Biochemist: How does a nanobody grip a helical surface where small nonpolar patches lie among charged side chains? The target is a four helix bundle protein from Myxococcota.

Target sequence: MFGFRKLDVYKCAVQALPLAYGLADRADSEMKRQLKRAVLSISLNVAEGTGRRGDDQRQFYRIARGSALECAAVLDAIVALGDVEQEETSALEELLMRIVAMLTKMSAG

Starting nanobody, numbered sequentially along the chain: DVQLQASGGGSVQAGGSLRLSCVASQNLNDFHELGWYRQVPGSQRERVALIIGDLIFYAGSVEGRFTISRDNAKNSIYLQMNNLKPEDSAVYYCRAQGKYLYWGQGTQVTVSS

Folding the sequences together gives this model.
């Protein structure tokens, strides 16, 4: 088993994918593209970070955290554009908040 | 079109237990999030418990006392509520989200001192 699969942040990032994709498919093509790219970037950068050490590792965790924040911002945009309702983002936002909190600790240094 | 039917509410003394059930009109695997929310009059609905894939989250106020579960064969979601307190009194709603969000009708839980 790859070690990153045991990380809570990785599990949350993977489960964020189907939630994000479901919302993205209801948005215009640009918002869909931006949300899908950002949410996939979280799990990929977490996984890459586990193969690194020291400052290099922390930098990949900071990139993953930035992608989670970008997801939250794109969700705000999709809601503002009227494509989804605020309450429909709440489960994904809960995952994103947890991801950011974990990555903040993991990237401290 | 998705239908969610919640049941199992009622009146109970503080310290007691209740089990809420929610039956979905289709396979639970069609959804990415399953959950229980509650609402006290004059307030917004608040999250009680969520299942997201194989992850489970609880509100801090119910953690250790409430357990969310699912039975895919019966298309059902449950909330086991133990050691109930008067502040748990509310209308409880189940919800499910795939591409769209669906709510069940509420079931009243009343906890007496």
């Amino acid at each position: 088993m790859f070690g990153f699969r045991k990380l809570d942040v990785y599990k949350c990032a993977v489960q964020a994918l189907p939630l994000a994709y479901g919302l993205a498919d209801r948005a215009d093509s640009e918002m869909k593209r931006q949300l899908k790219r950002a949410v996939l970037s979280i799990s990929l950068n977490v996984a890459e970070g586990t193969g690194r050490r020291g400052d290099d590792q922390r930098q990949f965790y900071r990139i993953a955290r930035g992608s989670a924040l970008e997801c939250a911002a794109v969700l705000d945009a999709i809601v503002a554009l009227g494509d989804v309702e605020q309450e429909e983002t709440s489960a994904l936002e809960e995952l994103l908040m947890r991801i950011v909190a974990m990555l903040t600790k993991m990237s401290a240094g | 079109d998705v239908q969610l039917q919640a049941s199992g509410g009622g009146s109970v003394q503080a310290g007691g237990s209740l089990r809420l059930s929610c039956v979905a009109s289709q396979n639970l695997n069609d959804f990415h999030e399953l959950g229980w929310y509650r609402q006290v009059p004059g307030s917004q609905r608040e999250r009680v418990a969520l299942i997201i894939g194989d992850l489970i989250f609880y509100a801090g106020s119910v953690e250790g006392r409430f357990t969310i579960s699912r039975d895919n064969a019966k298309n059902s979601i449950y909330l086991q509520m133990n050691n109930l307190k008067p502040e748990d009194s509310a209308v409880y709603y189940c919800r499910a989200q795939g591409k769209y969000l669906y709510w069940g009708q509420g079931t009243q839980v009343t906890v007496s001192s």

Structural biologist: It has to cover leucines and alanine while accommodating glutamates and arginines. All structures and outcomes here are computed predictions, untested by experiment.

Biochemist: The first round swaps the binder's leucine 101 to histidine in CDR3. The leucine rests against target Glu87 and Glu88.

Structural biologist: It ranks far worse than the start, which remains the working design. No reliable binding pose emerges. Leucine may suit the glutamates' carbon stems better than a polar ring does.

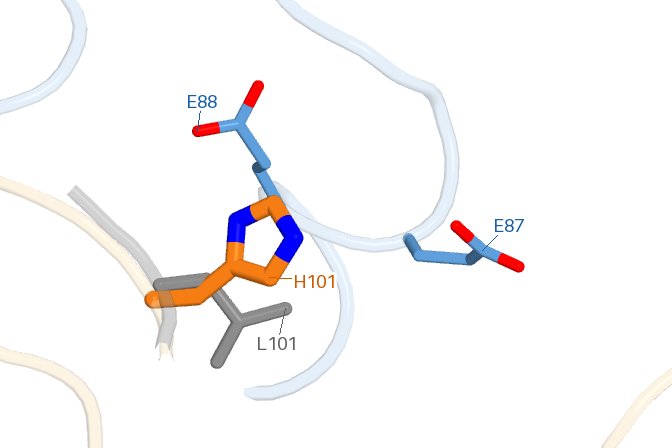
Leucine 101 to histidine, with the old side chain gray, the new one orange and target Glu87 and Glu88 blue. These views use one predicted model apiece and draw its polar contacts as dashes; the text follows the consensus of the predictions, so the two can differ.

Biochemist: What about histidine 32 to tyrosine in CDR1, with aspartate 54 to threonine and phenylalanine 57 to methionine in CDR2?

Structural biologist: The histidine covers target Pro18 and Leu19, the aspartate grazes Gln15, and the phenylalanine meets Leu95 and Arg98. The combination is inferior by the score and is dropped. Tyrosine and threonine keep the old contacts, but methionine shifts to target Glu94. Uncovering Leu95 may contribute.

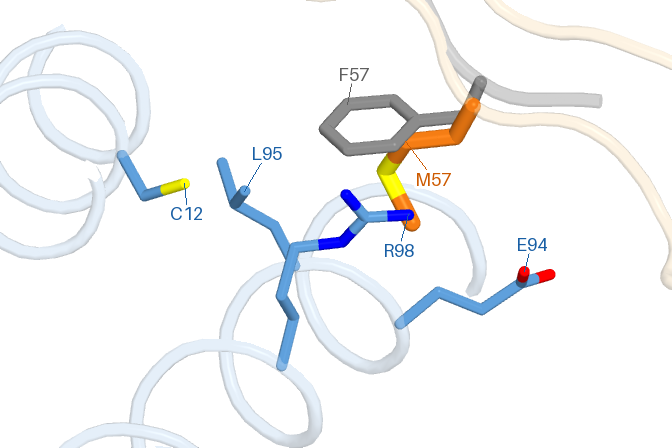
Phenylalanine 57 to methionine, near target Glu94, Leu95 and Arg98.

Biochemist: And tyrosine 100 to glycine? That CDR3 ring lies against target Arg26.

Structural biologist: The modelled interface deteriorates sharply. Glycine makes no lasting contact, and binder Lys99 loses its packing and backbone hydrogen bond to Arg26. The ring probably helps hold the loop in place.

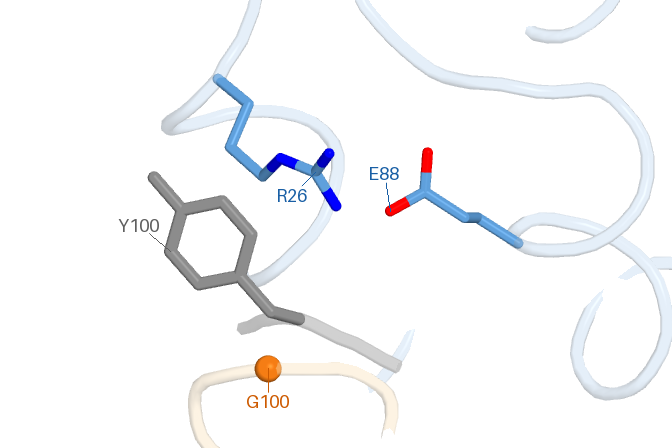
Tyrosine 100 to glycine, with target Arg26 and Glu88.

Biochemist: Take leucine 55 to phenylalanine, phenylalanine 57 to asparagine and leucine 101 to glutamine. Binder Leu55, in CDR2, touches target Lys11, Cys12 and Gln15.

Structural biologist: Together they are predicted to be strongly deleterious, leaving the binder's placement uncertain. Making nonpolar contact residues polar could be responsible, as could crowding at 55.

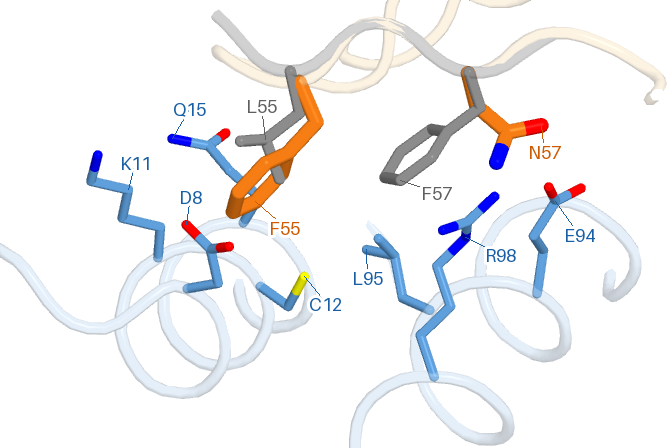
Leucine 55 to phenylalanine and phenylalanine 57 to asparagine, overlaid on the earlier pose near target Cys12, Gln15 and Leu95.

Biochemist: Lysine 99 to tyrosine, where CDR3 holds target Arg26?

Structural biologist: That ranks much worse, with no dependable pose. Lysine's hydrogen bond uses its backbone, which tyrosine also has, so the contacts don't explain the loss.

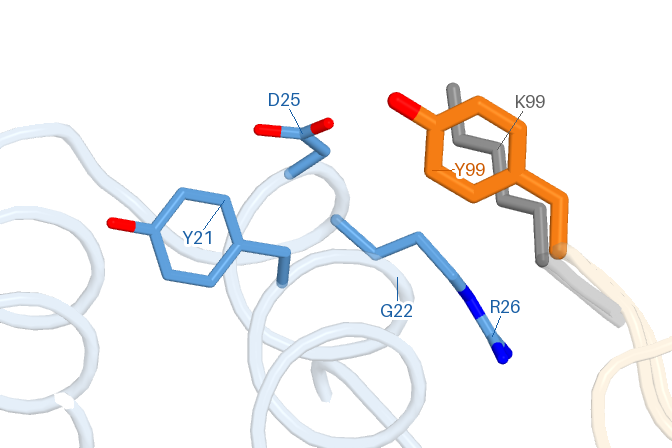
Lysine 99 to tyrosine, overlaid on the earlier pose beside target Asp25 and Arg26.

Biochemist: Next come histidine 32 to tyrosine, isoleucine 56 to asparagine and phenylalanine 57 to glutamate. The CDR2 isoleucine has no stable target contact.

Structural biologist: This set is expected to reduce affinity greatly, and no clear docking emerges. Glutamate would bring negative charge near target Leu95 and Glu94, a plausible cost, though it isn't tested alone.

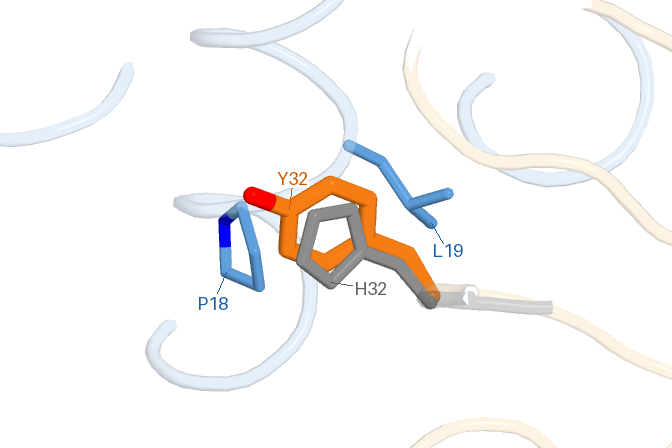
Histidine 32 to tyrosine, overlaid on the earlier pose by target Pro18 and Leu19.

Biochemist: How about histidine 32 to asparagine, isoleucine 52 to leucine and phenylalanine 57 to tryptophan? Binder Ile52, in CDR2, nestles against target Leu19, Ala91 and Leu95.

Structural biologist: The variant is far inferior by the score and lacks a trustworthy pose. These swaps reshape the surface facing the nonpolar patch, perhaps spoiling its fit.

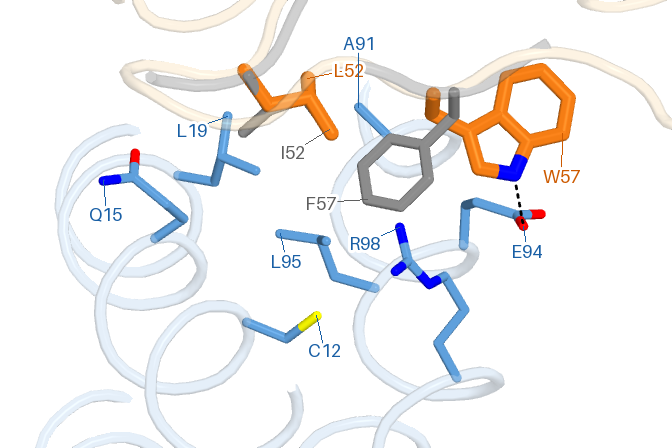
Isoleucine 52 to leucine and phenylalanine 57 to tryptophan, with target Leu19, Ala91 and Leu95.

Biochemist: Glutamate 33 to phenylalanine, in CDR1? The glutamate leans on target Ala91.

Structural biologist: The prediction is strongly deleterious, with the pose unresolved. There may be too little room for a rigid ring.

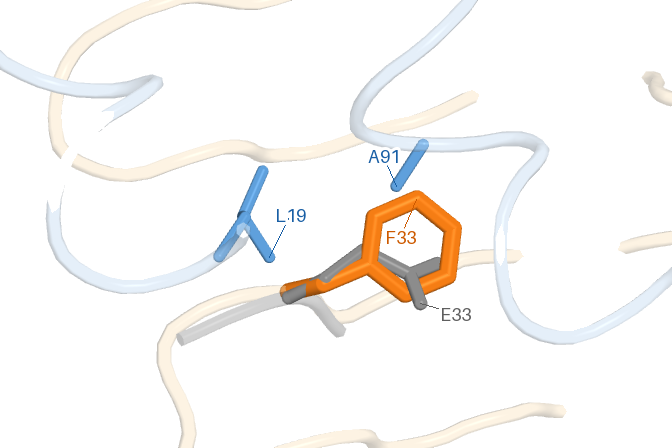
Glutamate 33 to phenylalanine, with target Leu19 and Ala91.

Biochemist: Suppose histidine 32 to tyrosine and aspartate 54 to threonine accompany phenylalanine 57 to glutamate, at the contact with target Leu95 and Arg98.

Structural biologist: It ranks far worse and cannot be placed reliably. The same combination with methionine at 57 suffers less, suggesting that this position prefers a nonpolar side chain to an acid.

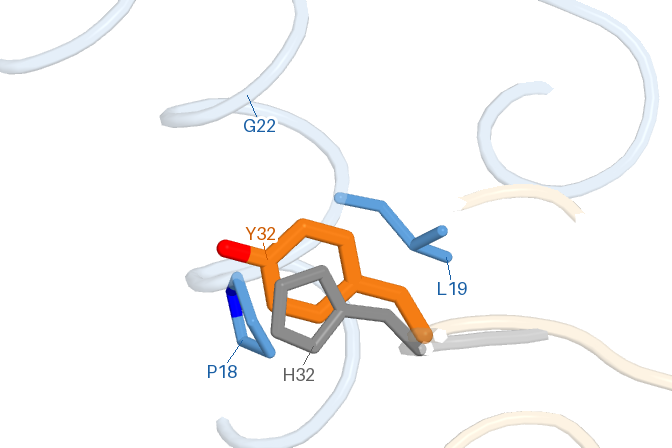
Histidine 32 to tyrosine, overlaid on the earlier pose near target Pro18, Leu19 and Gly22.

Biochemist: And leucine 101 to aspartate, against target Glu87 and Glu88?

Structural biologist: Expected affinity falls steeply, and no convincing pose remains. Charge repulsion is plausible, but histidine also fares badly here, so losing leucine's packing may be the common cause.

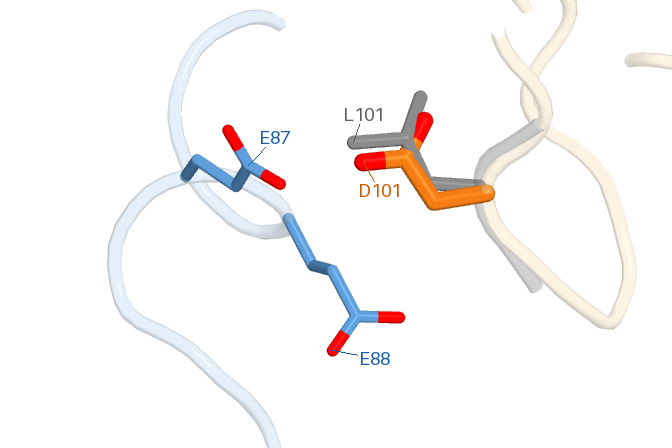
Leucine 101 to aspartate, overlaid on the earlier pose beside target Glu87 and Glu88.

Biochemist: Now aspartate 54 to threonine, leucine 55 to valine and phenylalanine 57 to methionine. The originals reach from target Lys11, Cys12 and Gln15 across to Leu95 and Arg98.

Structural biologist: The modelled interface improves, and this becomes the working design. Threonine makes a backbone hydrogen bond to target Gln15, which binder Ile52 now touches too. Valine retains Cys12 and Gln15, while methionine spans Glu94, Leu95 and Arg98. The loop may seat more snugly. Compared with the second round, either gaining valine or keeping binder His32 could make the difference.

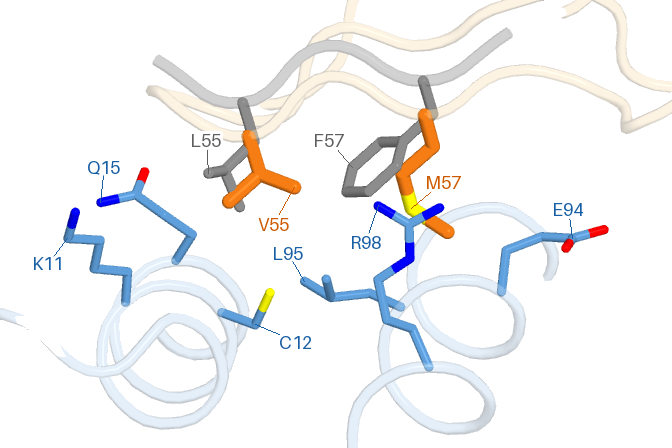
Leucine 55 to valine and phenylalanine 57 to methionine, with target Cys12, Gln15, Glu94, Leu95 and Arg98.

Biochemist: From there, histidine 32 to tyrosine, methionine 57 to glutamate and glutamine 97 to leucine? The CDR3 glutamine hydrogen-bonds to the backbone of target Glu88.

Structural biologist: That is much inferior by the score, with no settled pose. Leucine's side chain cannot make that bond, and glutamate at 57 is again suspect, but their effects can't be separated.

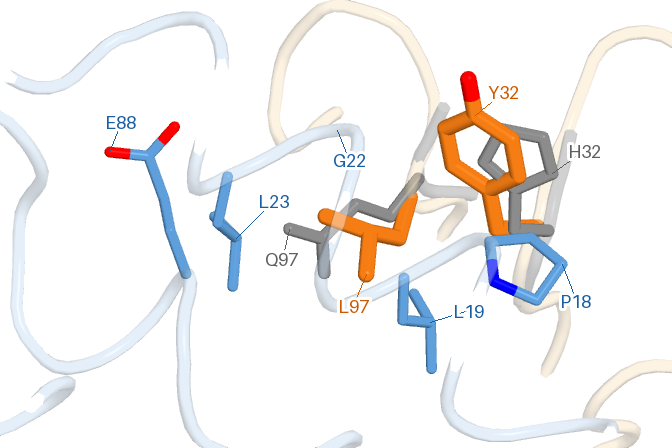
Glutamine 97 to leucine and histidine 32 to tyrosine, overlaid on the earlier pose near target Pro18, Leu19 and Glu88.

Biochemist: Leucine 50 to threonine? This CDR2 leucine touches target Ala91.

Structural biologist: The swap is predicted to be beneficial and joins the working design. Threonine has no persistent target contact, so the contacts leave the gain unexplained.

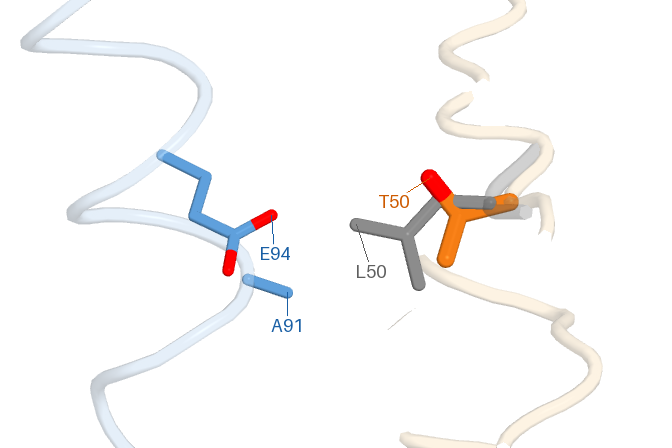
Leucine 50 to threonine, with target Ala91 and Glu94.

Biochemist: What of tyrosine 100 to leucine, against target Arg26?

Structural biologist: It ranks worse, so tyrosine stays. Leucine only brushes Arg26, binder Thr54 loses its bond to target Gln15, and binder Gln97 loses contact with target Leu19. As glycine also suggests, a broad ring probably suits the arginine better.

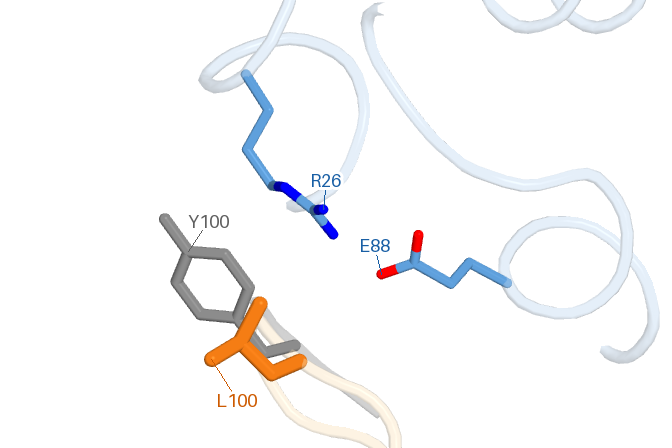
Tyrosine 100 to leucine, with target Arg26 and Glu88.

Biochemist: Tyrosine 58 to isoleucine? This CDR2 residue has no consistent target partner.

Structural biologist: It is expected to enhance affinity and is carried forward. Isoleucine has no regular partner either, and binder Thr54's bond to target Gln15 disappears. The contacts offer no explanation.

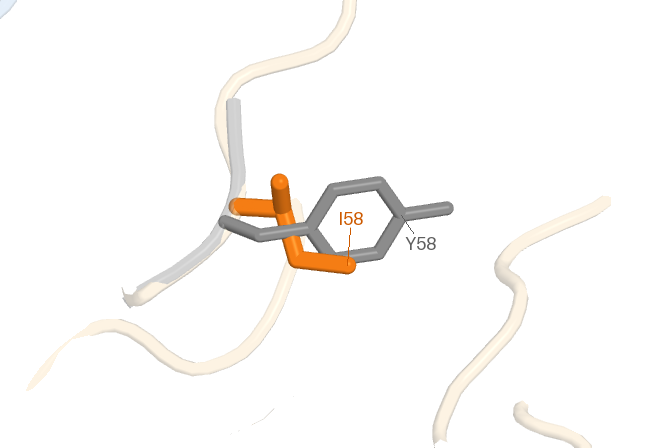
Tyrosine 58 to isoleucine, with no target residue close enough to draw.

Biochemist: Consider glutamate 33 to phenylalanine, glycine 53 to asparagine and arginine 95 to tyrosine.

Structural biologist: The glutamate meets target Ala91, the CDR2 glycine skims Gln15, and the CDR3 arginine hydrogen-bonds to Ser90. The variant ranks far worse, without a credible pose. Phenylalanine at 33 is already costly alone, so the others' share is unknown.

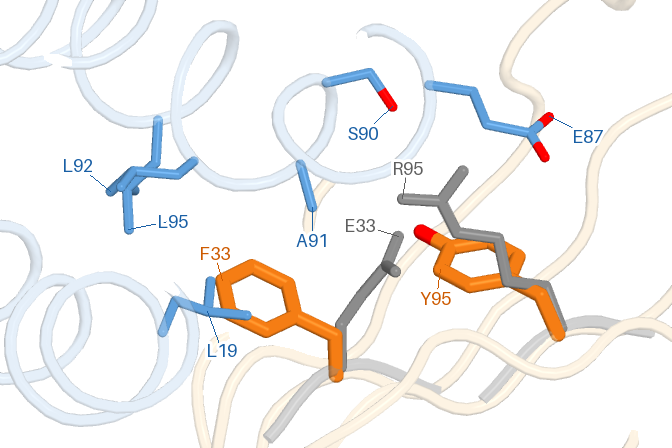
Glutamate 33 to phenylalanine and arginine 95 to tyrosine, overlaid on the earlier pose near target Ser90 and Ala91.

Biochemist: And methionine 57 to leucine, arginine 95 to leucine and tyrosine 100 to aspartate?

Structural biologist: The methionine covers target Glu94, Leu95 and Arg98, the arginine engages Ser90, and the tyrosine Arg26. The modelled interface deteriorates badly. Binder positions 95 and 100 disengage, and 57 trades target Leu95 for Ala91. Binder Arg47 picks up target Ser90 and Ala91, but packing on Leu19 and Cys12 is lost elsewhere. The losses probably outweigh that compensation.

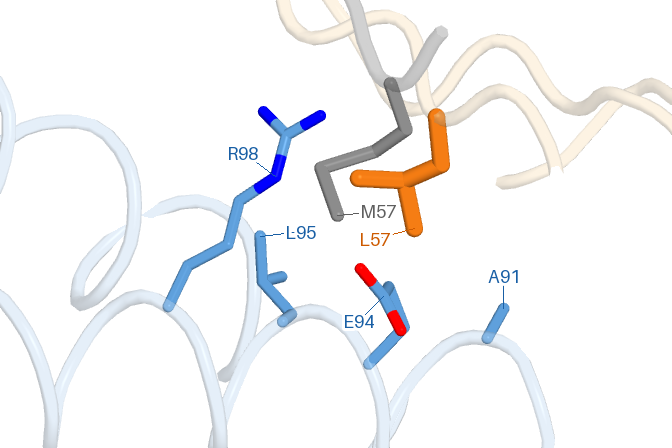
Methionine 57 to leucine, with target Ala91, Glu94, Leu95 and Arg98.

Biochemist: Which design is best overall?

Structural biologist: The one carrying Thr50, Thr54, Val55, Met57 and Ile58. It ranks far better than the start, with a confidently predicted interface.

Its sequence: DVQLQASGGGSVQAGGSLRLSCVASQNLNDFHELGWYRQVPGSQRERVATIIGTVIMIAGSVEGRFTISRDNAKNSIYLQMNNLKPEDSAVYYCRAQGKYLYWGQGTQVTVSS

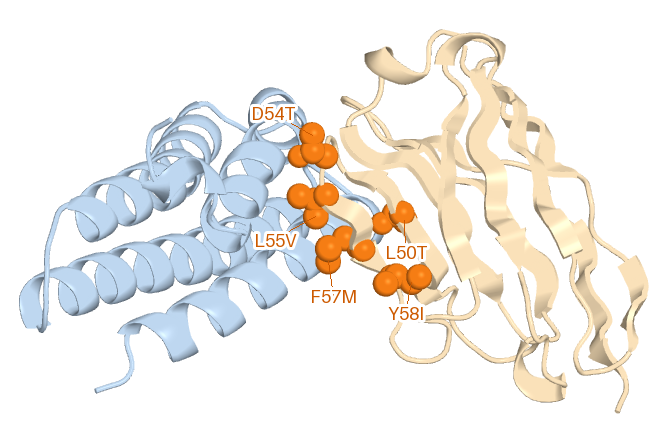
The final complex, with the target pale blue, the binder pale orange and the changed side chains as orange spheres.

Biochemist: So what does this target want from a binder?

Structural biologist: The predictions favor nonpolar CDR2 packing: binder Ile52 on target Leu19 and Leu95, Val55 by Cys12 and Gln15, and Met57 along Glu94, Leu95 and Arg98. In CDR3 they favor Lys99 and aromatic Tyr100 at target Arg26, and leucine at 101 against Glu87 and Glu88. Threonine at 50 and isoleucine at 58 help without lasting contact.

The best model also keeps binder His32 on target Pro18 and Leu19, and Glu33 on Ala91. Its polar links include a salt bridge from framework Arg47 to target Glu94, and hydrogen bonds from binder Arg95 to Ser90 and from Gln97 to the Glu88 backbone.

The predictions argue against phenylalanine at binder position 33, an acid at 57, tyrosine at 99, losing the ring at 100, and polar replacements at 101.